A tyrosine ring sat exposed on a helix of the target, with an arginine one turn before it and a glutamate right beside it: a greasy, aromatic patch fringed by both charges. The target was a proteophosphoglycan from Rhodospirillales, possibly one domain of it, and the binder was an antibody Fv, a heavy and a light variable domain. A structure prediction model produced every structure and binding outcome described here; nothing was measured in a laboratory.

Target sequence: MTEAPPDVDYPGRLPEYCGDLGIRIDRQGRWFYHGTPINRKEMVCLFASVLYRARDGGYLLITPGEMGRIEVEDVPFLAVEMFTCGSGREMVVSFRTNMDEMVTVDTGHPLRIAEVEGSGEPSPYVTVRNGIEARLTRSVYYELVALGWEEDREGETVYGLWSSGSFFPLGRLDLPD

Starting design: VH: EVQLVESGGGLVKPGGSLKLSCTASGFKFRSNGASWVRQTPEKRLEWVAFILEKIRLKYYPDTVKGRFTISRDNAENTLYLQMSSLKSEDTAIYYCARLENSYLKYWGLGTTLTVSS VL: DIQMTQSPSSLSASLGGRVTITCKASQDIYDQRAWYQHKPGKGPRLLIHYQNNLLPGIPSRFSGSGSGRDYSFSISNLEPEDVATYYCLQRSDPFSFGAGTKLELK

Structure prediction before any mutation:
Amino acid sequence: MTEAPPDVDYPGRLPEYCGDLGIRIDRQGRWFYHGTPINRKEMVCLFASVLYRARDGGYLLITPGEMGRIEVEDVPFLAVEMFTCGSGREMVVSFRTNMDEMVTVDTGHPLRIAEVEGSGEPSPYVTVRNGIEARLTRSVYYELVALGWEEDREGETVYGLWSSGSFFPLGRLDLPD
Amino acid sequence: EVQLVESGGGLVKPGGSLKLSCTASGFKFRSNGASWVRQTPEKRLEWVAFILEKIRLKYYPDTVKGRFTISRDNAENTLYLQMSSLKSEDTAIYYCARLENSYLKYWGLGTTLTVSS
Amino acid sequence: DIQMTQSPSSLSASLGGRVTITCKASQDIYDQRAWYQHKPGKGPRLLIHYQNNLLPGIPSRFSGSGSGRDYSFSISNLEPEDVATYYCLQRSDPFSFGAGTKLELK
């Protein structure tokens, strides 16, 4: 029996599907091949450049000659440094990822705040590209939150910030009654 | 000029409780995050609590979680650390520090807690 | 938890000299680190964050370098006021300090 190739949004023809590649990315952004750490940053960056998200929510590496599935425990990237220019409603926020790529926060690369299972602690993400996110490290998240302000949105006071002309929520304030 | 002054340290028996205070001038605690960091007798620095008021975030390392509580009083511009179930390893100089650009930039002079029988 | 292994634990050097302190992280911290100076009777003083971003008022004779897990901090043209204990800090997840390096002048 042959396993059907995953459905994925890819420009051009899909190459041969080779199944599971034995690659795992953990919650700290570390890459493993069959349980052994991949320590060469150039190799990791190369793999990251050909990373795609399948429509079933899994992750693929796709080159012109072959494709295969990898395991990702949370998200494949981390946002490890923040940069801003402008202020107020004209601010633009960008992040450096652990792959040394830059991402500018806008409607195509939005912020998303989730909860860590079990603790309820916020877990912030930014979209890097189609279906691929980076998690902000805790200190980058604290830095981001420190730039925020209150906006009244749809009858609620929401704490967030502007980037690239759009407002991105970071949380809700407890309102005094 | 930003200044932070800690107080409330002293000698406490194991299992006891103590509340530290940190009064600020030159800024308001409600505007920025703040932290308590301790220096052990071995000269190690360890953070023990963090608060970011604007979204009511509080964090603690596992070594003190459930035993220590960070809080603030904005009317008095004062940061607190309530400590309970104290252990000998909690003996340290406790510093209050203000977060600026996600770094602990401004620090007080410290207040000493000794936990000993 | 990310551990920061700082060395050496103490240094003795001559006025006008140069010293280097190292920190090794237990995992990649992606340049998310800082260096602190601590003198008795005072609170710690932040010197450098990230690669080599000196805070305002910090002399250029202080510098930082490194990447991945391996980071270093240097003081050149040592002056008497540099006698202190120096700490590295990782701020990747969430915070932890190195054990410190006590600097003395000969």

The tyrosine was Y142, the arginine R138 and the glutamate E143. Residues with the prefix H: or L: belonged to the binder's heavy or light chain, and those without a prefix to the target; numbers ran sequentially along each chain. In the starting model, CDR-H2 lay over the helix, with H:F50 and H:Y59 against Y142 and H:L52 and H:I55 against V145. The light chain reached the neighboring strands and loops, where L:Y30 packed on L78, V80 and N98.

The first variant carried H:Y59H, in CDR-H2. It was likely to bind the target more avidly than the starting design, and it became the best design so far. The old tyrosine had packed on E121, R138 and Y142; the histidine kept only R138, while neighboring H:L57 moved onto Y142. Perhaps the smaller ring made room for that leucine.

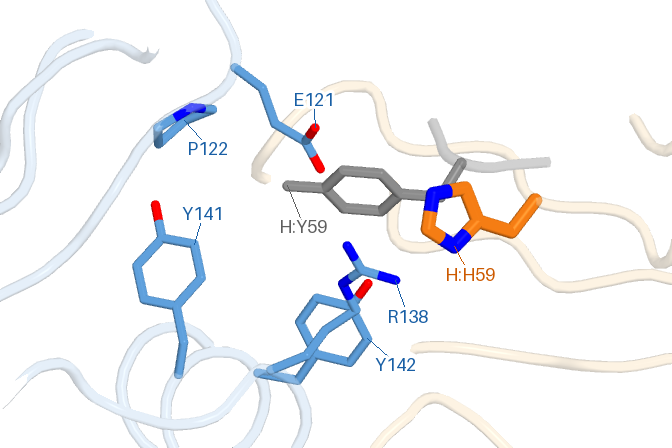
Close-up of H:Y59H, old side chain gray and new one orange, with the target's E121, P122, R138, Y141 and Y142 in blue. Throughout, dashed lines are the polar contacts of just the one model drawn; the text follows the consensus of the predictions, so the two can differ.

Next came three replacements together: H:L52T in CDR-H2, L:Y50T in CDR-L2 and L:D93S in CDR-L3. The combination appeared strongly detrimental to predicted binding, and the best design so far stayed as it was. Before the change, H:L52 had packed on Y142, L:Y50 had packed on E81 and hydrogen-bonded to the backbone of V80, and L:D93 had formed a salt bridge with R138. Afterwards the model no longer placed any of the new residues reliably against the target. The new side chains were all small and polar, so lost grease, lost aromatic surface and lost charge could each have contributed; the variant could not say which mattered most.

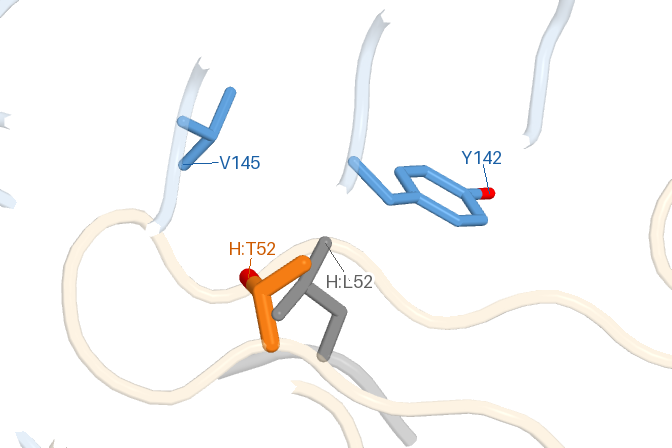
Close-up of H:L52T, with the target's Y142 and V145.

H:I55L changed only the shape of a greasy side chain in CDR-H2. The variant was predicted to bind the target better, and it was carried forward. The isoleucine had packed on V145; the leucine packed on V145, Y159, L170 and G171. Leucine's branch lies farther from the backbone, which may have helped it reach more of this nonpolar surface.

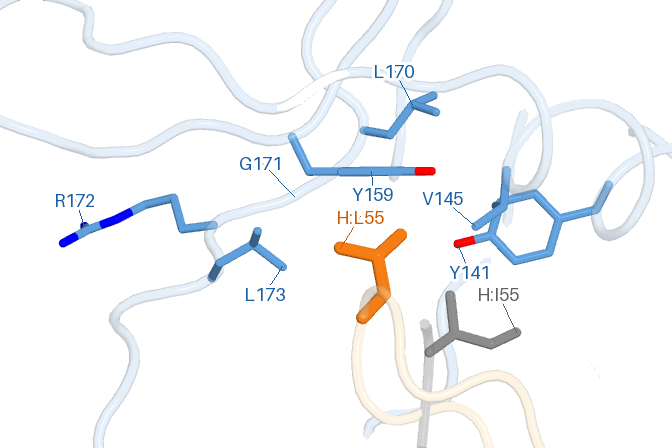
Close-up of H:I55L, with the target's Y141, V145, Y159, L170, G171, R172 and L173.

L:P94D put a negative charge in CDR-L3, where the proline had made only slight contact with R138. The variant was likely to bind the target about as well as the best design so far, which was kept. The aspartate did form a salt bridge with R138, as opposite charges would suggest. Elsewhere, however, L:R91 lost its salt bridge with E143 and H:H59 its packing on Y142, losses that may have offset the gain.

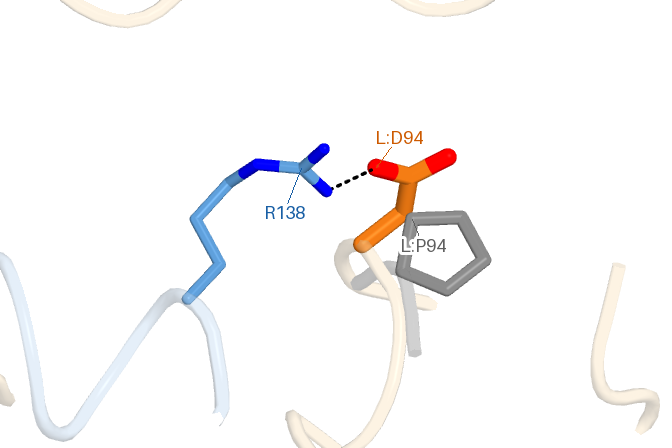
Close-up of L:P94D, with the target's R138.

L:Y30T replaced a large aromatic residue in CDR-L1 with a small polar one. It appeared strongly detrimental to predicted binding and was set aside. The tyrosine's side chain had hydrogen-bonded to the backbone of G29 and packed on L78, V80 and N98, while its own backbone had hydrogen-bonded to R96. The threonine still packed on V80 and N98, but the other contacts were gone. Threonine was probably too small to fill the tyrosine's place.

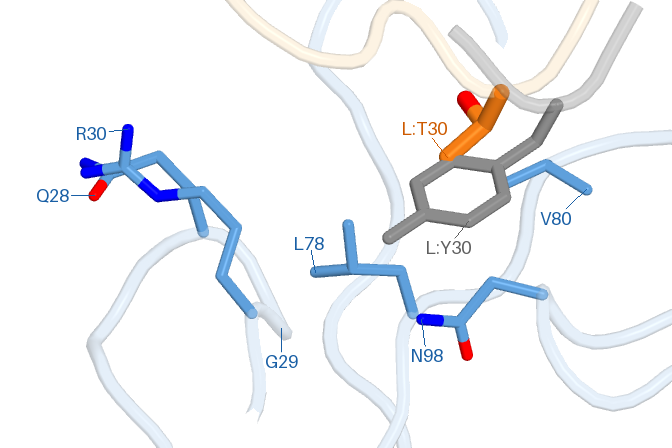
Close-up of L:Y30T, with the target's Q28, G29, R30, L78, V80 and N98.

L:Y30L tested the same position with a larger, wholly nonpolar side chain. This variant was predicted to bind the target worse, though the drop was not as large as with threonine, and the tyrosine stayed. The leucine packed on L78 and V80 but lost N98 and the hydrogen bonds to G29 and R96. Nearby L:D31 gained a salt bridge with R96, evidently without making up the difference. Taken with the threonine result, this suggested that the site favored tyrosine's combination of bulk and polarity.

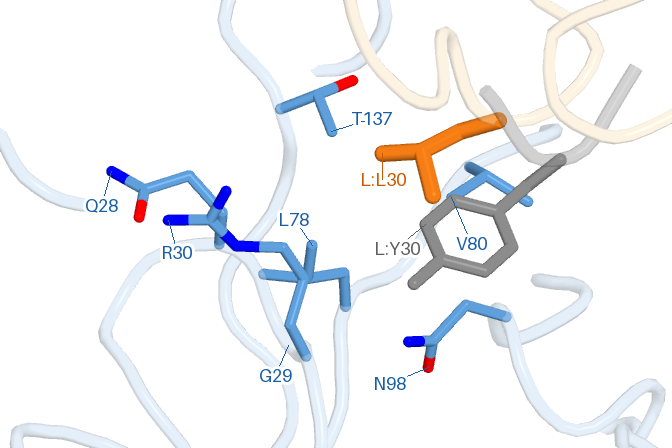
Close-up of L:Y30L, with the target's Q28, G29, R30, L78, V80, N98 and T137.

H:L55M returned to the greasy position in CDR-H2. The variant was likely to bind the target about as well as the best design so far, so the leucine was retained. Methionine kept the packing on V145 and Y159 but lost L170 and G171. Both side chains are nonpolar and of similar size, which may be why the exchange made so little difference.

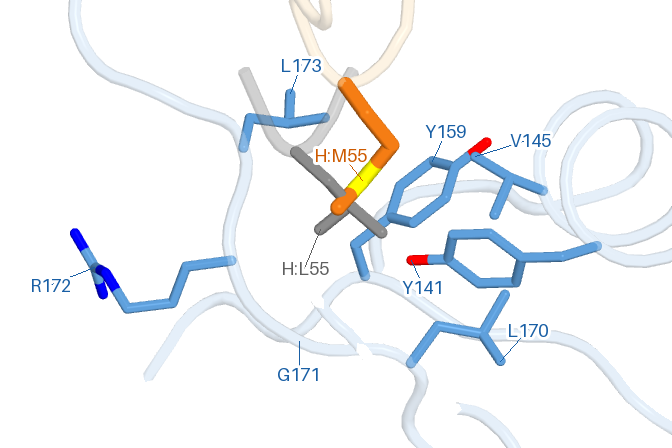
Close-up of H:L55M, with the target's Y141, V145, Y159, L170, G171, R172 and L173.

Three light-chain replacements then arrived together: L:Q32R in CDR-L1, with L:D93E and L:P94D in CDR-L3. The set appeared beneficial to predicted binding and became the best design so far. L:Q32 had hydrogen-bonded to T137 and the backbone of V80; the arginine kept the V80 bond, added one to S139 and formed a salt bridge with E143. L:D93 had held no steady contact, whereas the glutamate formed a salt bridge with R135. The aspartate at 94 again paired with R138. Better-matched charges are a likely reason for the gain, but its source within the set was not isolated; L:P94D alone had made no clear difference in the earlier design.

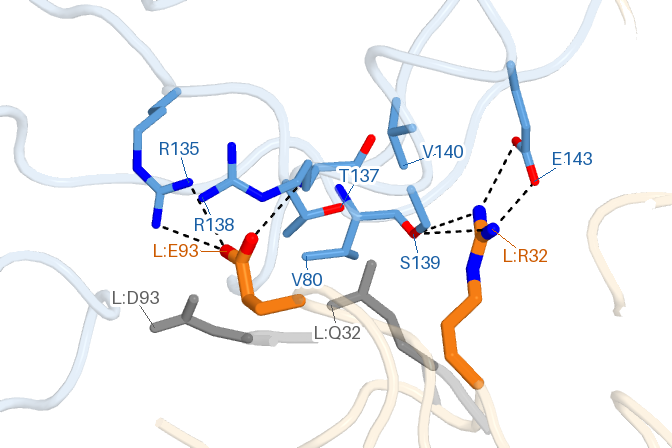
Close-up of L:Q32R and L:D93E, with the target's V80, R135, T137, R138, S139, V140 and E143.

H:H59Y restored the original tyrosine in this new setting. The variant was predicted to bind the target about as well as the best design so far, and the histidine stayed. The histidine had hydrogen-bonded to E121 and R138; the tyrosine packed on both and on Y142, while H:L57 lost its packing on Y142 and V145. The two aromatic side chains seemed to reach a similar balance by different contacts, so histidine's earlier advantage may have depended on the surrounding design.

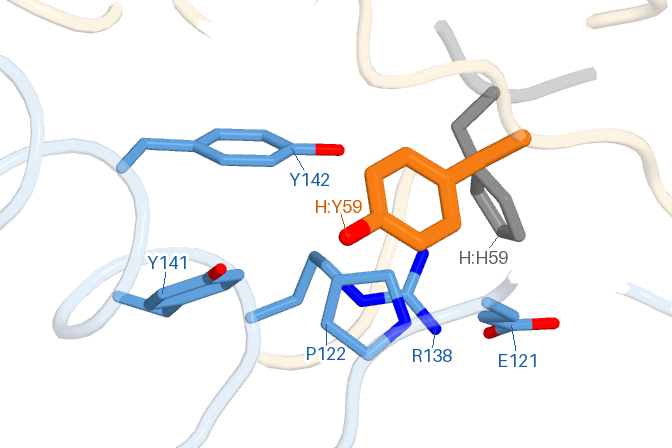
Close-up of H:H59Y, with the target's E121, P122, R138, Y141 and Y142.

Another variant combined H:K54E in CDR-H2, L:Y50R in CDR-L2 and L:D94Q in CDR-L3. It was likely to bind the target less avidly than the best design so far, and it was not adopted. The glutamate at H:54 still packed on Y159 and also touched V145. L:R50 exchanged a hydrogen bond with E81 for a salt bridge, while L:Q94 kept its packing on R138 but lost the salt bridge. That lost charge pair may have contributed, but the three changes could not be separated.

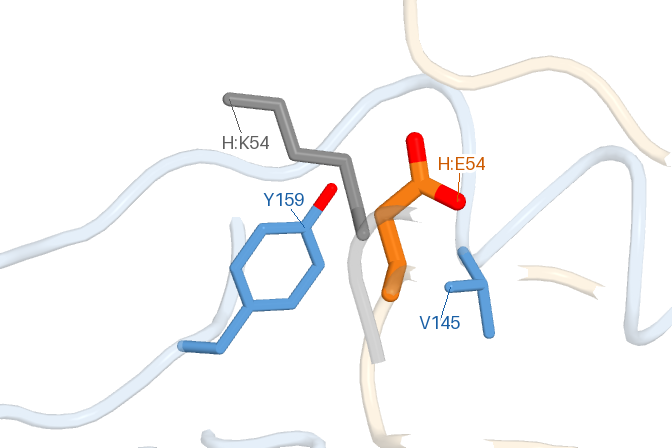
Close-up of H:K54E, with the target's V145 and Y159.

H:S102A removed a single hydroxyl group from CDR-H3. It appeared detrimental to predicted binding, and the serine was kept. The serine had hydrogen-bonded to E143; alanine could only pack against it. Losing a polar partner for that charged residue is the likeliest explanation.

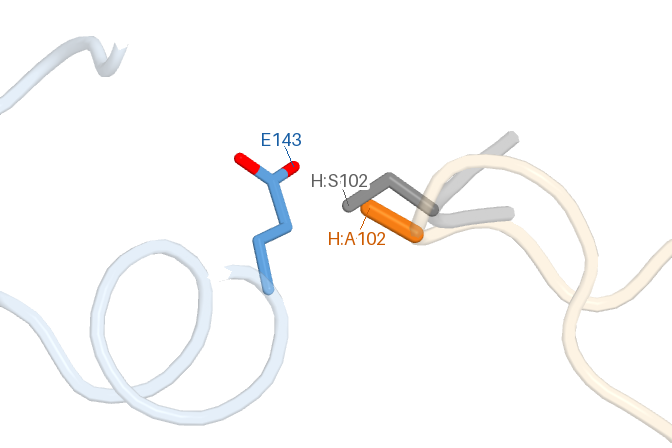
Close-up of H:S102A, with the target's E143.

L:R91Y exchanged a charged residue in CDR-L3 for an aromatic one. The variant was predicted to bind the target better and became the best design so far. Yet the arginine had packed on S139, and the tyrosine made hardly any contact there. In CDR-H2, H:K54 gained a hydrogen bond to Y159 and packing on V145, while other contacts were lost. The contacts at position 91 did not explain the gain.

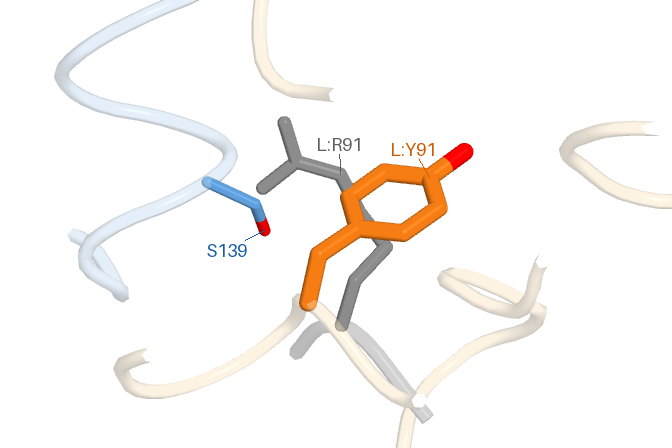
Close-up of L:R91Y, with the target's S139.

L:Q27H, in CDR-L1, was likely to leave binding about as strong as in the best design so far, and the glutamine was kept. Glutamine had hydrogen-bonded to Q28 and R30 and packed on Q28; histidine packed on both and kept the hydrogen bond to R30. Both side chains are polar, which may be why they proved interchangeable.

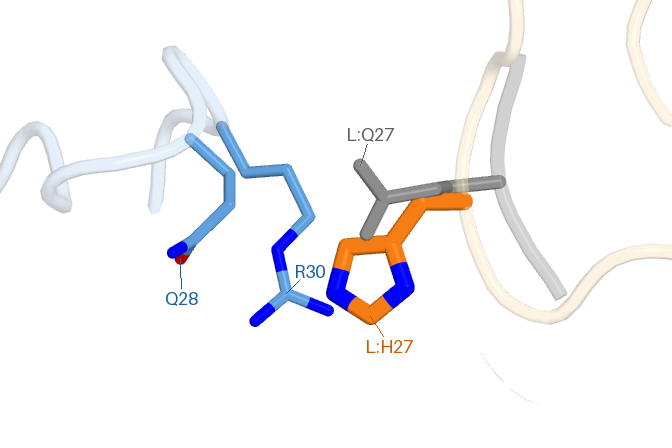
Close-up of L:Q27H, with the target's Q28 and R30.

L:S92L, in CDR-L3, appeared inconsequential for predicted binding, and the serine stayed. The serine's backbone had hydrogen-bonded to R138 and S139; the leucine's backbone kept S139, and its side chain packed on T137. Because the main contacts came from the backbone, the side chain may have mattered little.

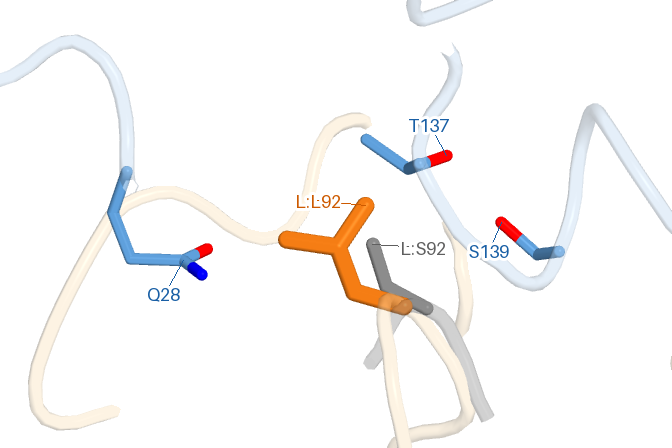
Close-up of L:S92L, with the target's Q28, T137 and S139.

The best design overall was therefore the one that carried H:I55L, H:Y59H, L:Q32R, L:R91Y, L:D93E and L:P94D. It was predicted to bind far better than the starting design.

Final design: VH: EVQLVESGGGLVKPGGSLKLSCTASGFKFRSNGASWVRQTPEKRLEWVAFILEKLRLKHYPDTVKGRFTISRDNAENTLYLQMSSLKSEDTAIYYCARLENSYLKYWGLGTTLTVSS VL: DIQMTQSPSSLSASLGGRVTITCKASQDIYDRRAWYQHKPGKGPRLLIHYQNNLLPGIPSRFSGSGSGRDYSFSISNLEPEDVATYYCLQYSEDFSFGAGTKLELK

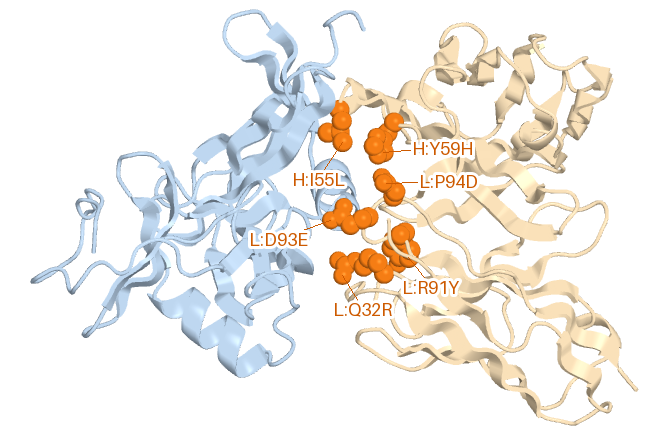
The whole final complex, target pale blue and binder pale orange, with the side chains that differ from the start shown as orange spheres.

For this target, the predictions favored a greasy CDR-H2 over Y142 and V145, with leucine or methionine at H:55 and an aromatic residue, histidine or tyrosine, at H:59. H:F50 and H:L52 also packed on Y142, though H:F50 was never varied and H:L52 only alongside other changes. L:30 called for tyrosine; a small or purely nonpolar substitute was best avoided. H:102 favored serine, able to hydrogen-bond to E143. Around the rim, the predictions favored opposite charges: arginine at L:32 facing E81 and E143, and acids at L:93 and L:94 facing R135 and R138, a lesson learned mostly from combined changes. Tyrosine was preferred to arginine at L:91 for reasons that remained unclear, while L:27 and L:92 tolerated the changes tried.